The target was an RNA-binding protein from Hyphomicrobiales.

Target sequence: MAAGEQRIDKWLFFARVVKSRSLAQKLAVSGAVRVNREKISHAARLVRPGDVLTISIHDRIRILKILDSGDRRGPAPEAALLFQDLTSARADAKPAVSQDEG

Starting minibinder sequence: PPKPLTDEDYIVMDAYIQAAMKLGFNKEEIDALIDMLDEFLAYNPINYAPLNRAFAKEVRRLRRERRAREQQ

Co-folded model of the target and the binder:
Amino acid sequence: MAAGEQRIDKWLFFARVVKSRSLAQKLAVSGAVRVNREKISHAARLVRPGDVLTISIHDRIRILKILDSGDRRGPAPEAALLFQDLTSARADAKPAVSQDEG
Amino acid sequence: PPKPLTDEDYIVMDAYIQAAMKLGFNKEEIDALIDMLDEFLAYNPINYAPLNRAFAKEVRRLRRERRAREQQ
Repeated sequence: MAAGEQRIDKWLFFARVVKSRSLAQKLAVSGAVRVNREKISHAARLVRPGDVLTISIHDRIRILKILDSGDRRGPAPEAALLFQDLTSARADAKPAVSQDEG
Repeated sequence: PPKPLTDEDYIVMDAYIQAAMKLGFNKEEIDALIDMLDEFLAYNPINYAPLNRAFAKEVRRLRRERRAREQQ
């Protein structure tokens, strides 16, 4: 709680990355999650704002920058405030990573 | 020494990961490609020519490993 730290299993659940705390725990221990550059194996691993998660879930890879910890699993708009999605805009447009705003 | 990856590094990494997914690699093979991308970007600025070469090399290595395993 203090310093913005939160267990990754809680964070994944509150951010609506997974549907249940149990699935968050399984994901974290299975080697499907990296915190920054480190592949983790513990559901209790603490994460904090500024950390970047690389998550292998279902048939997709997500890269999410943590913006805040959560207090509860709220509706999707609230959950979306916990992270910034760093995923490319489109697969067929990925080589063009230059300026998107003038 | 390696440097922390920036947001732009992760955006570029995601683009290569998505390409690898379309090539049909499995979870373990994708994990190996992420390791290569992570290591490259930790030591180098974004430069597509050498990055593409490193990616292609790892793709070929993974394809050889898969074929060798299927022949055993």

Nothing here was measured experimentally; all structures and binding effects are computational predictions.

Swapped into the starting design, D14→E and A15→Y impaired predicted binding. Both sat in the binder's first helix. E14 still lay against target I63 and T87, but Y15 lost the alanine's contact with target K94. The binder shifted, losing packing on target K65 and some on I61. Neither mutation could be blamed alone, and the starting design remained the baseline.

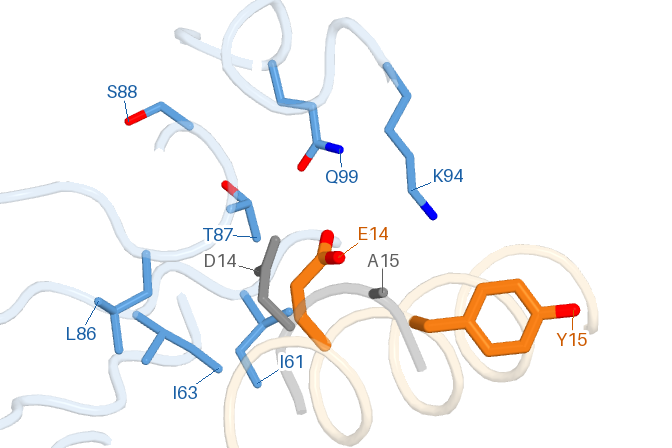
D14→E and A15→Y near target I63, T87 and K94, with old side chains in gray, new ones in orange and target residues in blue. Throughout, dashed lines are the polar contacts of just the one model drawn; the text follows the consensus of the predictions, so the two can differ.

With L5→W, the binder's modelled hold on the target loosened sharply. Leucine and tryptophan both rested against target R37 from this loop position, so the contacts did not explain the drop. Leucine stayed.

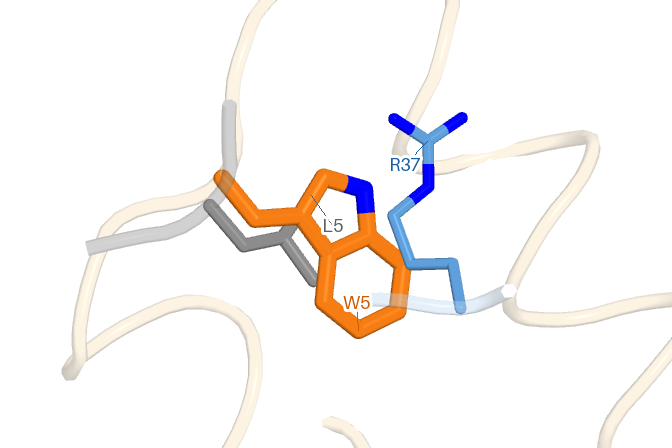
L5→W beside target R37.

The next candidate carried A19→F, and the predicted outcome was an improvement. Alanine had made no lasting contact from the first helix, whereas phenylalanine reached target P95 and A96, whose nonpolar surfaces suit an aromatic ring. In the binder's third helix, Y48 also gained contact with target A93, and N52 a hydrogen bond to the backbone of target K94. This became the baseline.

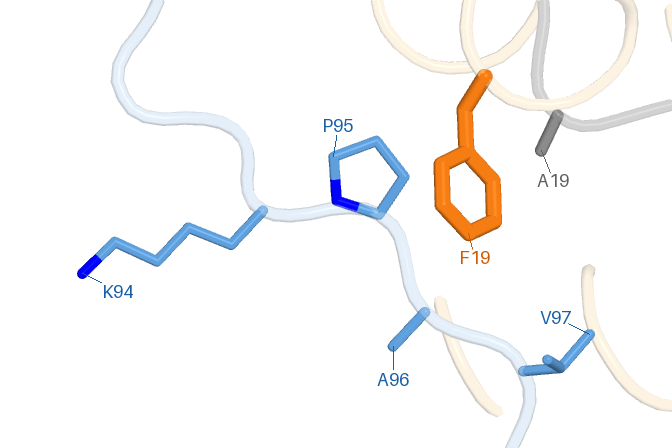
A19→F with target K94, P95, A96 and V97.

Once Y16→A was introduced, the design became a far weaker binder in the prediction. The first-helix tyrosine had lain against target P95, and without it the binder could not be placed reliably. Aromatic rings stack well on proline, and alanine was probably too small to substitute. The mutation was dropped.

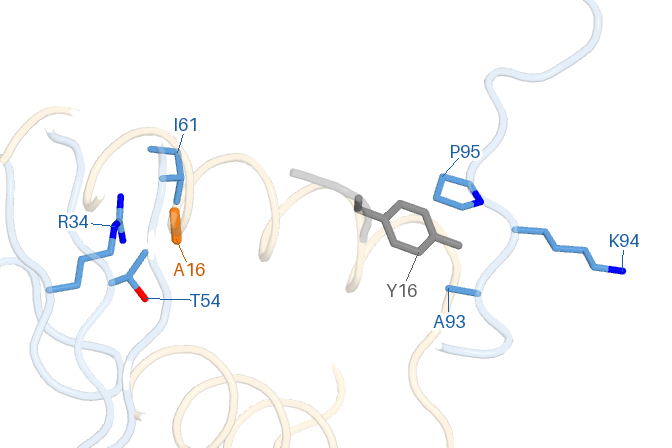
Y16→A laid onto the baseline pose, with target R34, I61 and P95.

The computed consequence of Y16→M with D35→Q was greatly weakened binding. The original residues had supplied packing on target P95 and, from the second helix, a salt bridge to target R34. The candidate had no dependable bound arrangement and was set aside. This fitted a need for a ring at binder position 16, although D35→Q may have contributed.

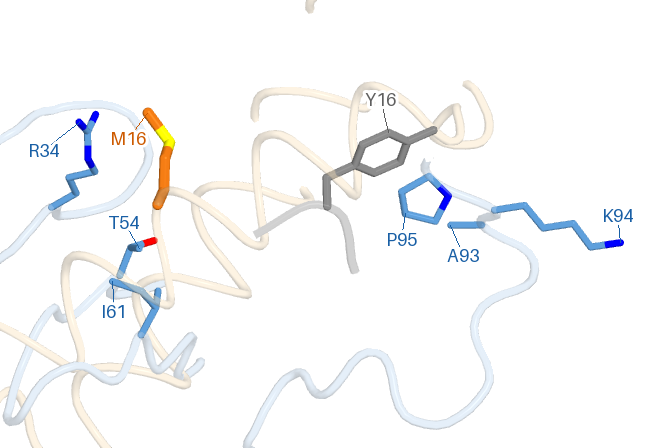
Y16→M superimposed on the baseline pose, with target A93, K94 and P95.

Under D14→P and D38→K, predicted binding was much worse. Binder position 14 traded hydrogen bonds to target S88 for packing on I63 and T87. In the second helix, position 38 lost its salt bridge to target R37, and the lysine, although hydrogen-bonded to target T54 and the N36 backbone, sat near the positive R34. Charge repulsion or proline's disruption of a helix could have been responsible. Neither mutation was kept.

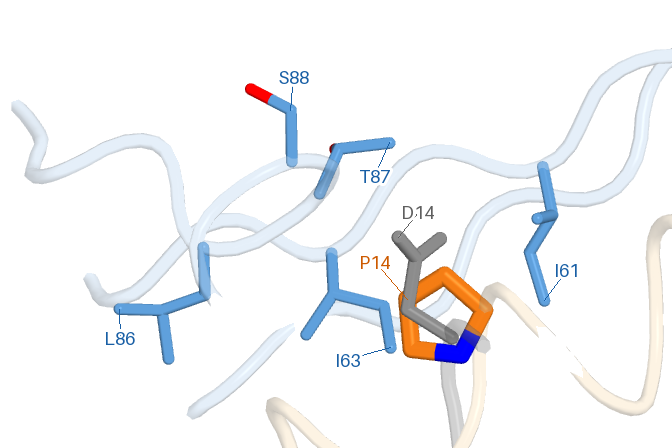
D14→P near target I63, T87 and S88.

Swapped into the baseline, F19→I severely impaired modelled binding. Isoleucine did not maintain the ring's contacts with target P95 and A96, and binder D14, Y16 and Y48 lost their packing on target S88, P95 and A93, respectively. Hydrophobicity without phenylalanine's reach and flat face appeared insufficient, so F19 stayed.

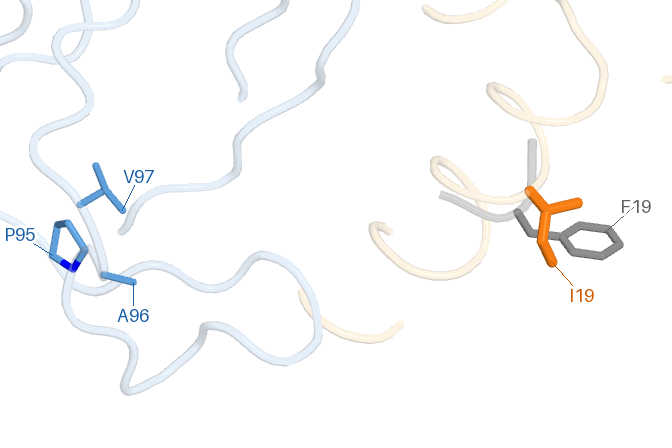
F19→I with target P95, A96 and V97.

With D35→W, the binder's predicted grip loosened greatly. Aspartate had formed a salt bridge with target R34, which tryptophan only grazed. The lost charge pair or the bulky indole may have mattered in this baseline, but the contacts did not settle the cause. The candidate was discarded.

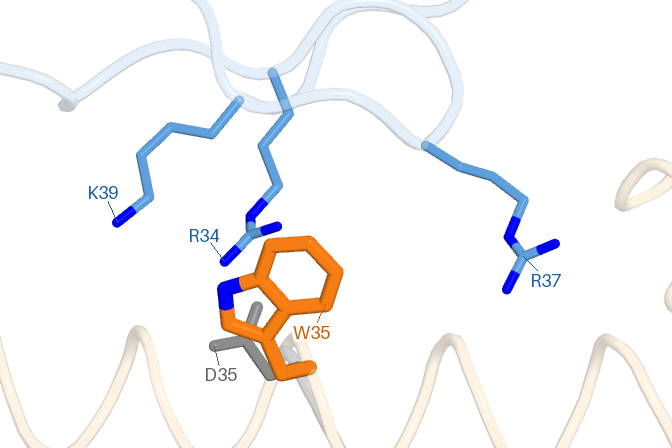
D35→W near target R34, R37 and K39.

Two mutations were then made, D38→W and N52→W, and the computed outcome was a decline. W38 lay against target N36 and R37 but gave up the salt bridge. W52 lost the asparagine's hydrogen bonds to the target backbone at K94 and A96, and found no stable partner. Binder L5 and A42 also came away from target R37. The two effects could not be separated, and the baseline stood.

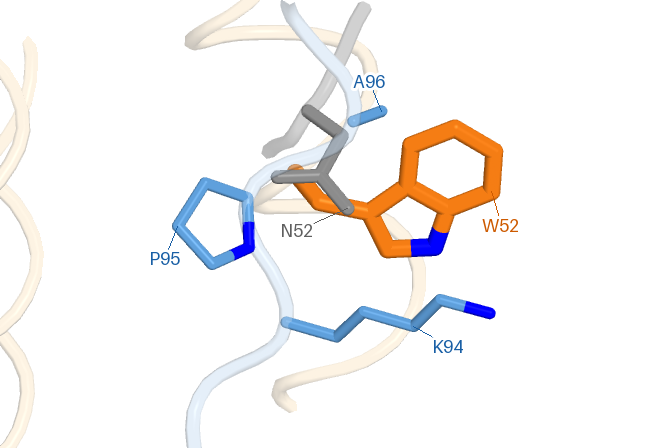
N52→W with target K94, P95 and A96.

Once Q18→M was introduced in the first helix, the design was expected to bind more weakly. Glutamine had brushed target I61 and S88, and methionine brushed only S88. Binder M21 gained contact with target D59, while binder A42 left target R37. These small changes offered no clear explanation, and Q18 was retained.

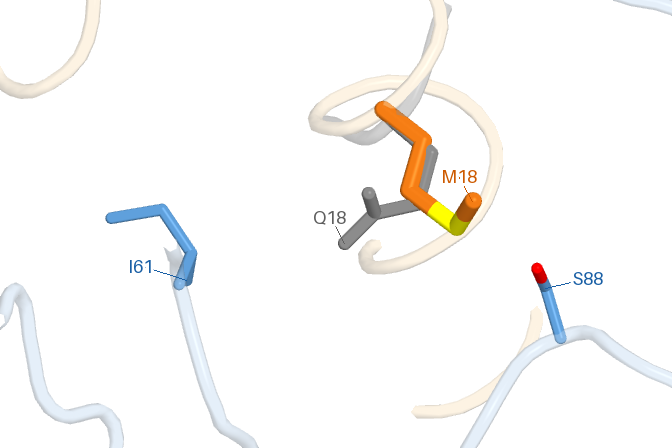
Q18→M near target I61 and S88.

The consequence of Y10→E was much weaker predicted binding. From the first helix, tyrosine had covered a hydrophobic patch formed by target V52, I63 and L86. With glutamate, no convincing complex emerged, plausibly because a carboxylate is costly to bury and cannot replace the ring's surface. Y10 stayed.

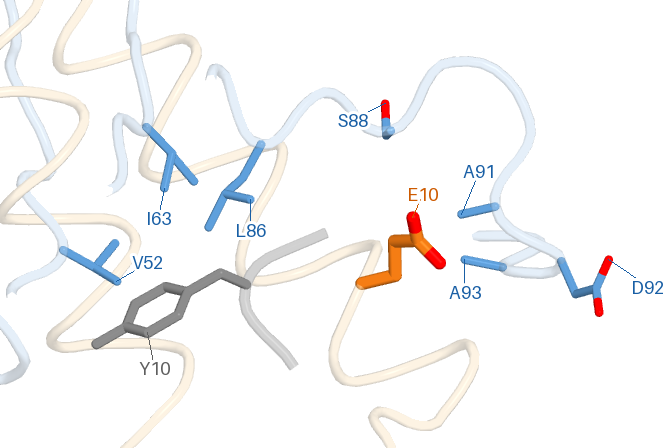
Y10→E laid onto the baseline pose, with target V52, I63 and L86.

Under Y10→M, modelled binding was also far worse, and the binder's placement was again uncertain. Methionine is nonpolar, like the target patch that tyrosine had covered, so charge could not explain both results. The shape of tyrosine, or its hydroxyl, seemed to matter. The baseline was unchanged.

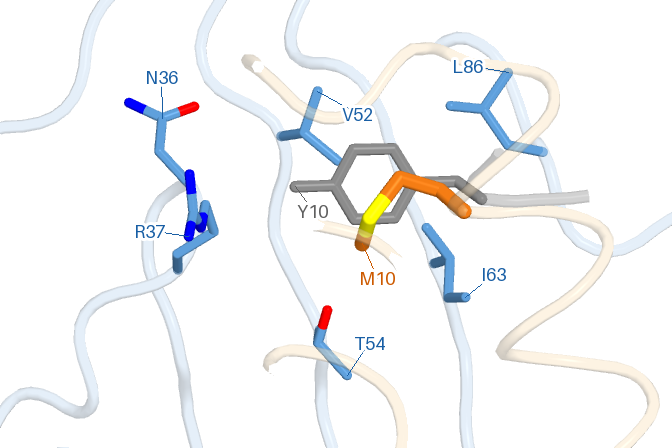
Y10→M with target N36, V52, I63 and L86.

Swapped into the baseline together, E8→R and D14→Y boosted predicted binding. Position 8 in the first helix, previously without a steady partner, formed a salt bridge with target D92. Y14 exchanged the aspartate's hydrogen bonds to target S88 for packing on I61, I63 and T87, a largely nonpolar surface suited to a broad ring. Binder I11 also met target A89. Either mutation could have driven the gain, and both were carried forward.

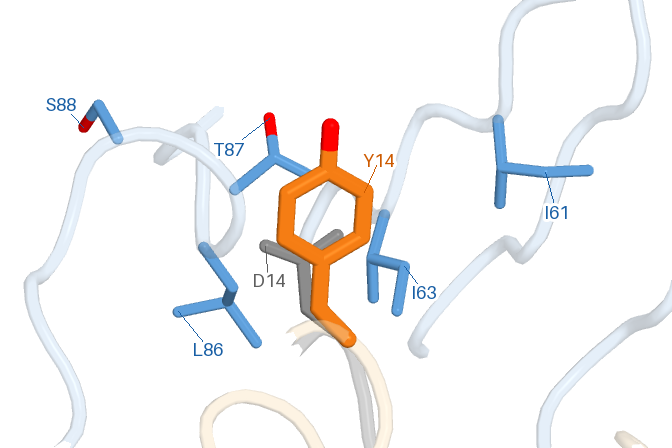
D14→Y near target I61, I63, T87 and S88.

With Y10→F and A56→G, the computed hold on the target loosened markedly. F10 kept target V52 and I63 but touched N36 in place of L86. In the third helix, G56 only skimmed target V97, where alanine had packed. The missing hydroxyl, glycine's tendency to destabilize helices, or both may have been at fault. Neither mutation was adopted.

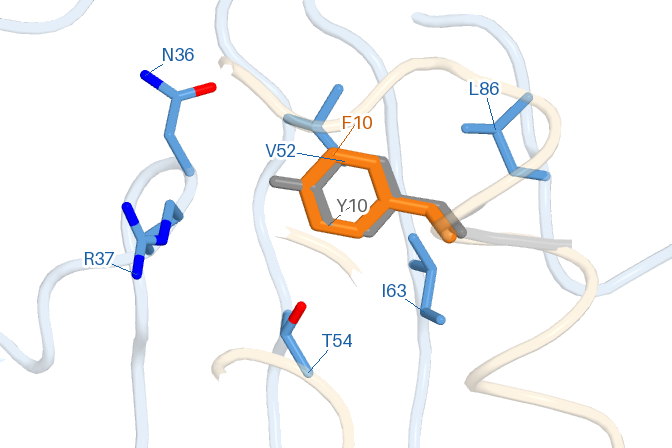
Y10→F with target N36, V52, I63 and L86.

The binder next received D38→M, and the predicted outcome was an improvement. Methionine gave up the salt bridge to target R37 but lay against both R34 and R37. Arginine has a hydrocarbon stem beneath its charged tip, and a flexible, uncharged side chain probably fitted these stems well. M38 joined the baseline.

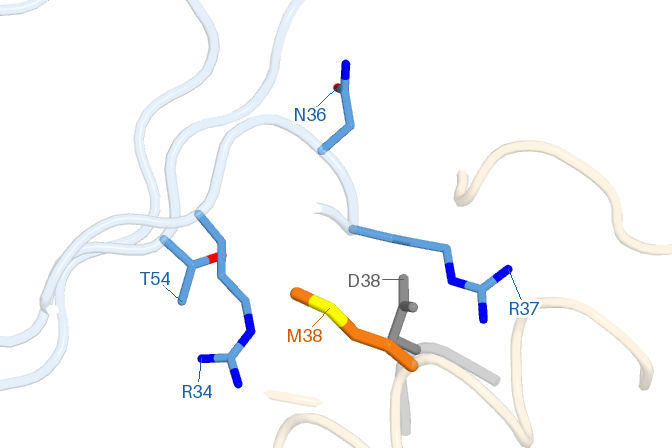
D38→M near target R34, N36, R37 and T54.

Once K27→A and E39→D were introduced in the second helix, the design was predicted to bind about as tightly as before. Lysine had made only glancing contact with target S56, so alanine had little to lose, and D39 preserved the salt bridge to target R37. The baseline was kept.

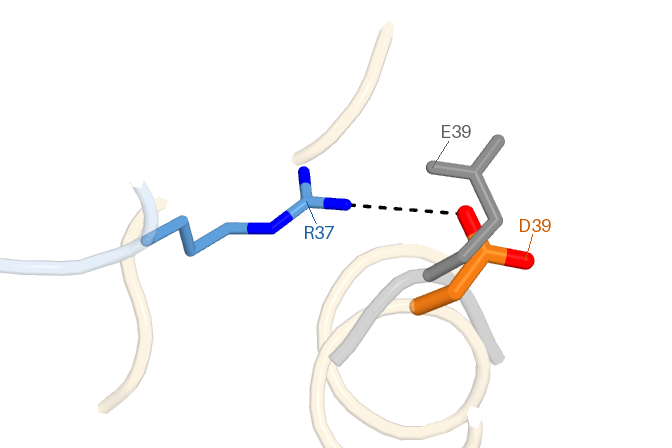
E39→D beside target R37.

The modelled consequence of D35→Y was roughly preserved binding. Tyrosine replaced the salt bridge to target R34 with a faint contact, and binder D31 lost its backbone hydrogen bond to that arginine. The bridge therefore seemed dispensable here. Tryptophan's much poorer result might have reflected its shape or the earlier baseline. D35 was retained.

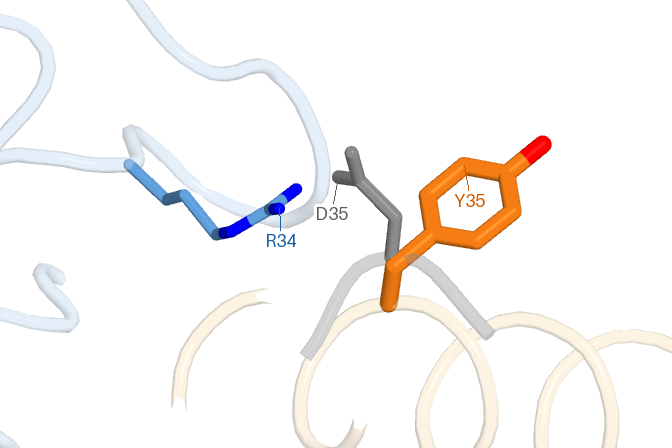
D35→Y beside target R34.

The best design combined E8→R, D14→Y, A19→F and D38→M. It was predicted to bind far better than the starting design, with a confidently modelled interface.

Final sequence: PPKPLTDRDYIVMYAYIQFAMKLGFNKEEIDALIDMLMEFLAYNPINYAPLNRAFAKEVRRLRRERRAREQQ

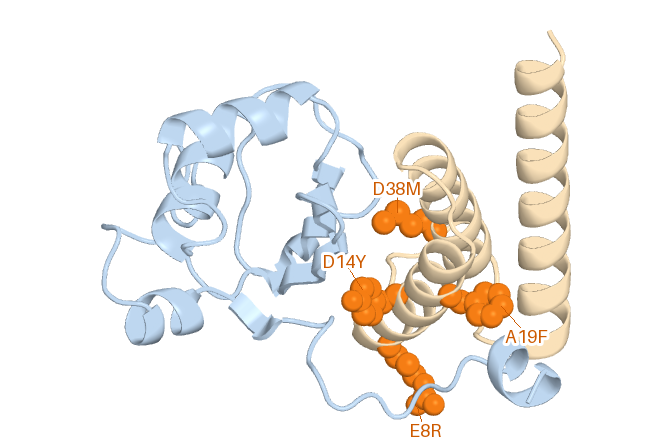
The final complex, with the target in pale blue, the binder in pale orange and the side chains that differ from the start as orange spheres.

Overall, the predictions favored aromatic residues along the binder's first helix. Y10 covered target V52, I63 and L86, Y16 met target P95, and Y14, which arrived together with R8, covered target I61, I63 and T87. Binder I11, I17 and I30 added nonpolar packing around them. Phenylalanine outperformed alanine and isoleucine at binder position 19, although neither F19 nor R8 was among the steady contacts of the final model.

Against target R34, R37 and K39, the predictions favored a mixture of acidic residues (binder D31, D35 and E39) and nonpolar ones on the arginines (binder L5, I34, M38 and A42). Binder D7 made a further salt bridge to target K65. Not every charge pair was needed, since methionine beat aspartate at position 38 and tyrosine was tolerated at 35.

The predictions argued against replacing the binder's rings at 10, 16 or 19, and against tryptophan at 5 or 35 and methionine at 18. Helix-breaking residues at 14 or 56, lysine at 38 and bulky rings at 15, 38 or 52 also looked unfavorable, though that evidence came only from paired mutations.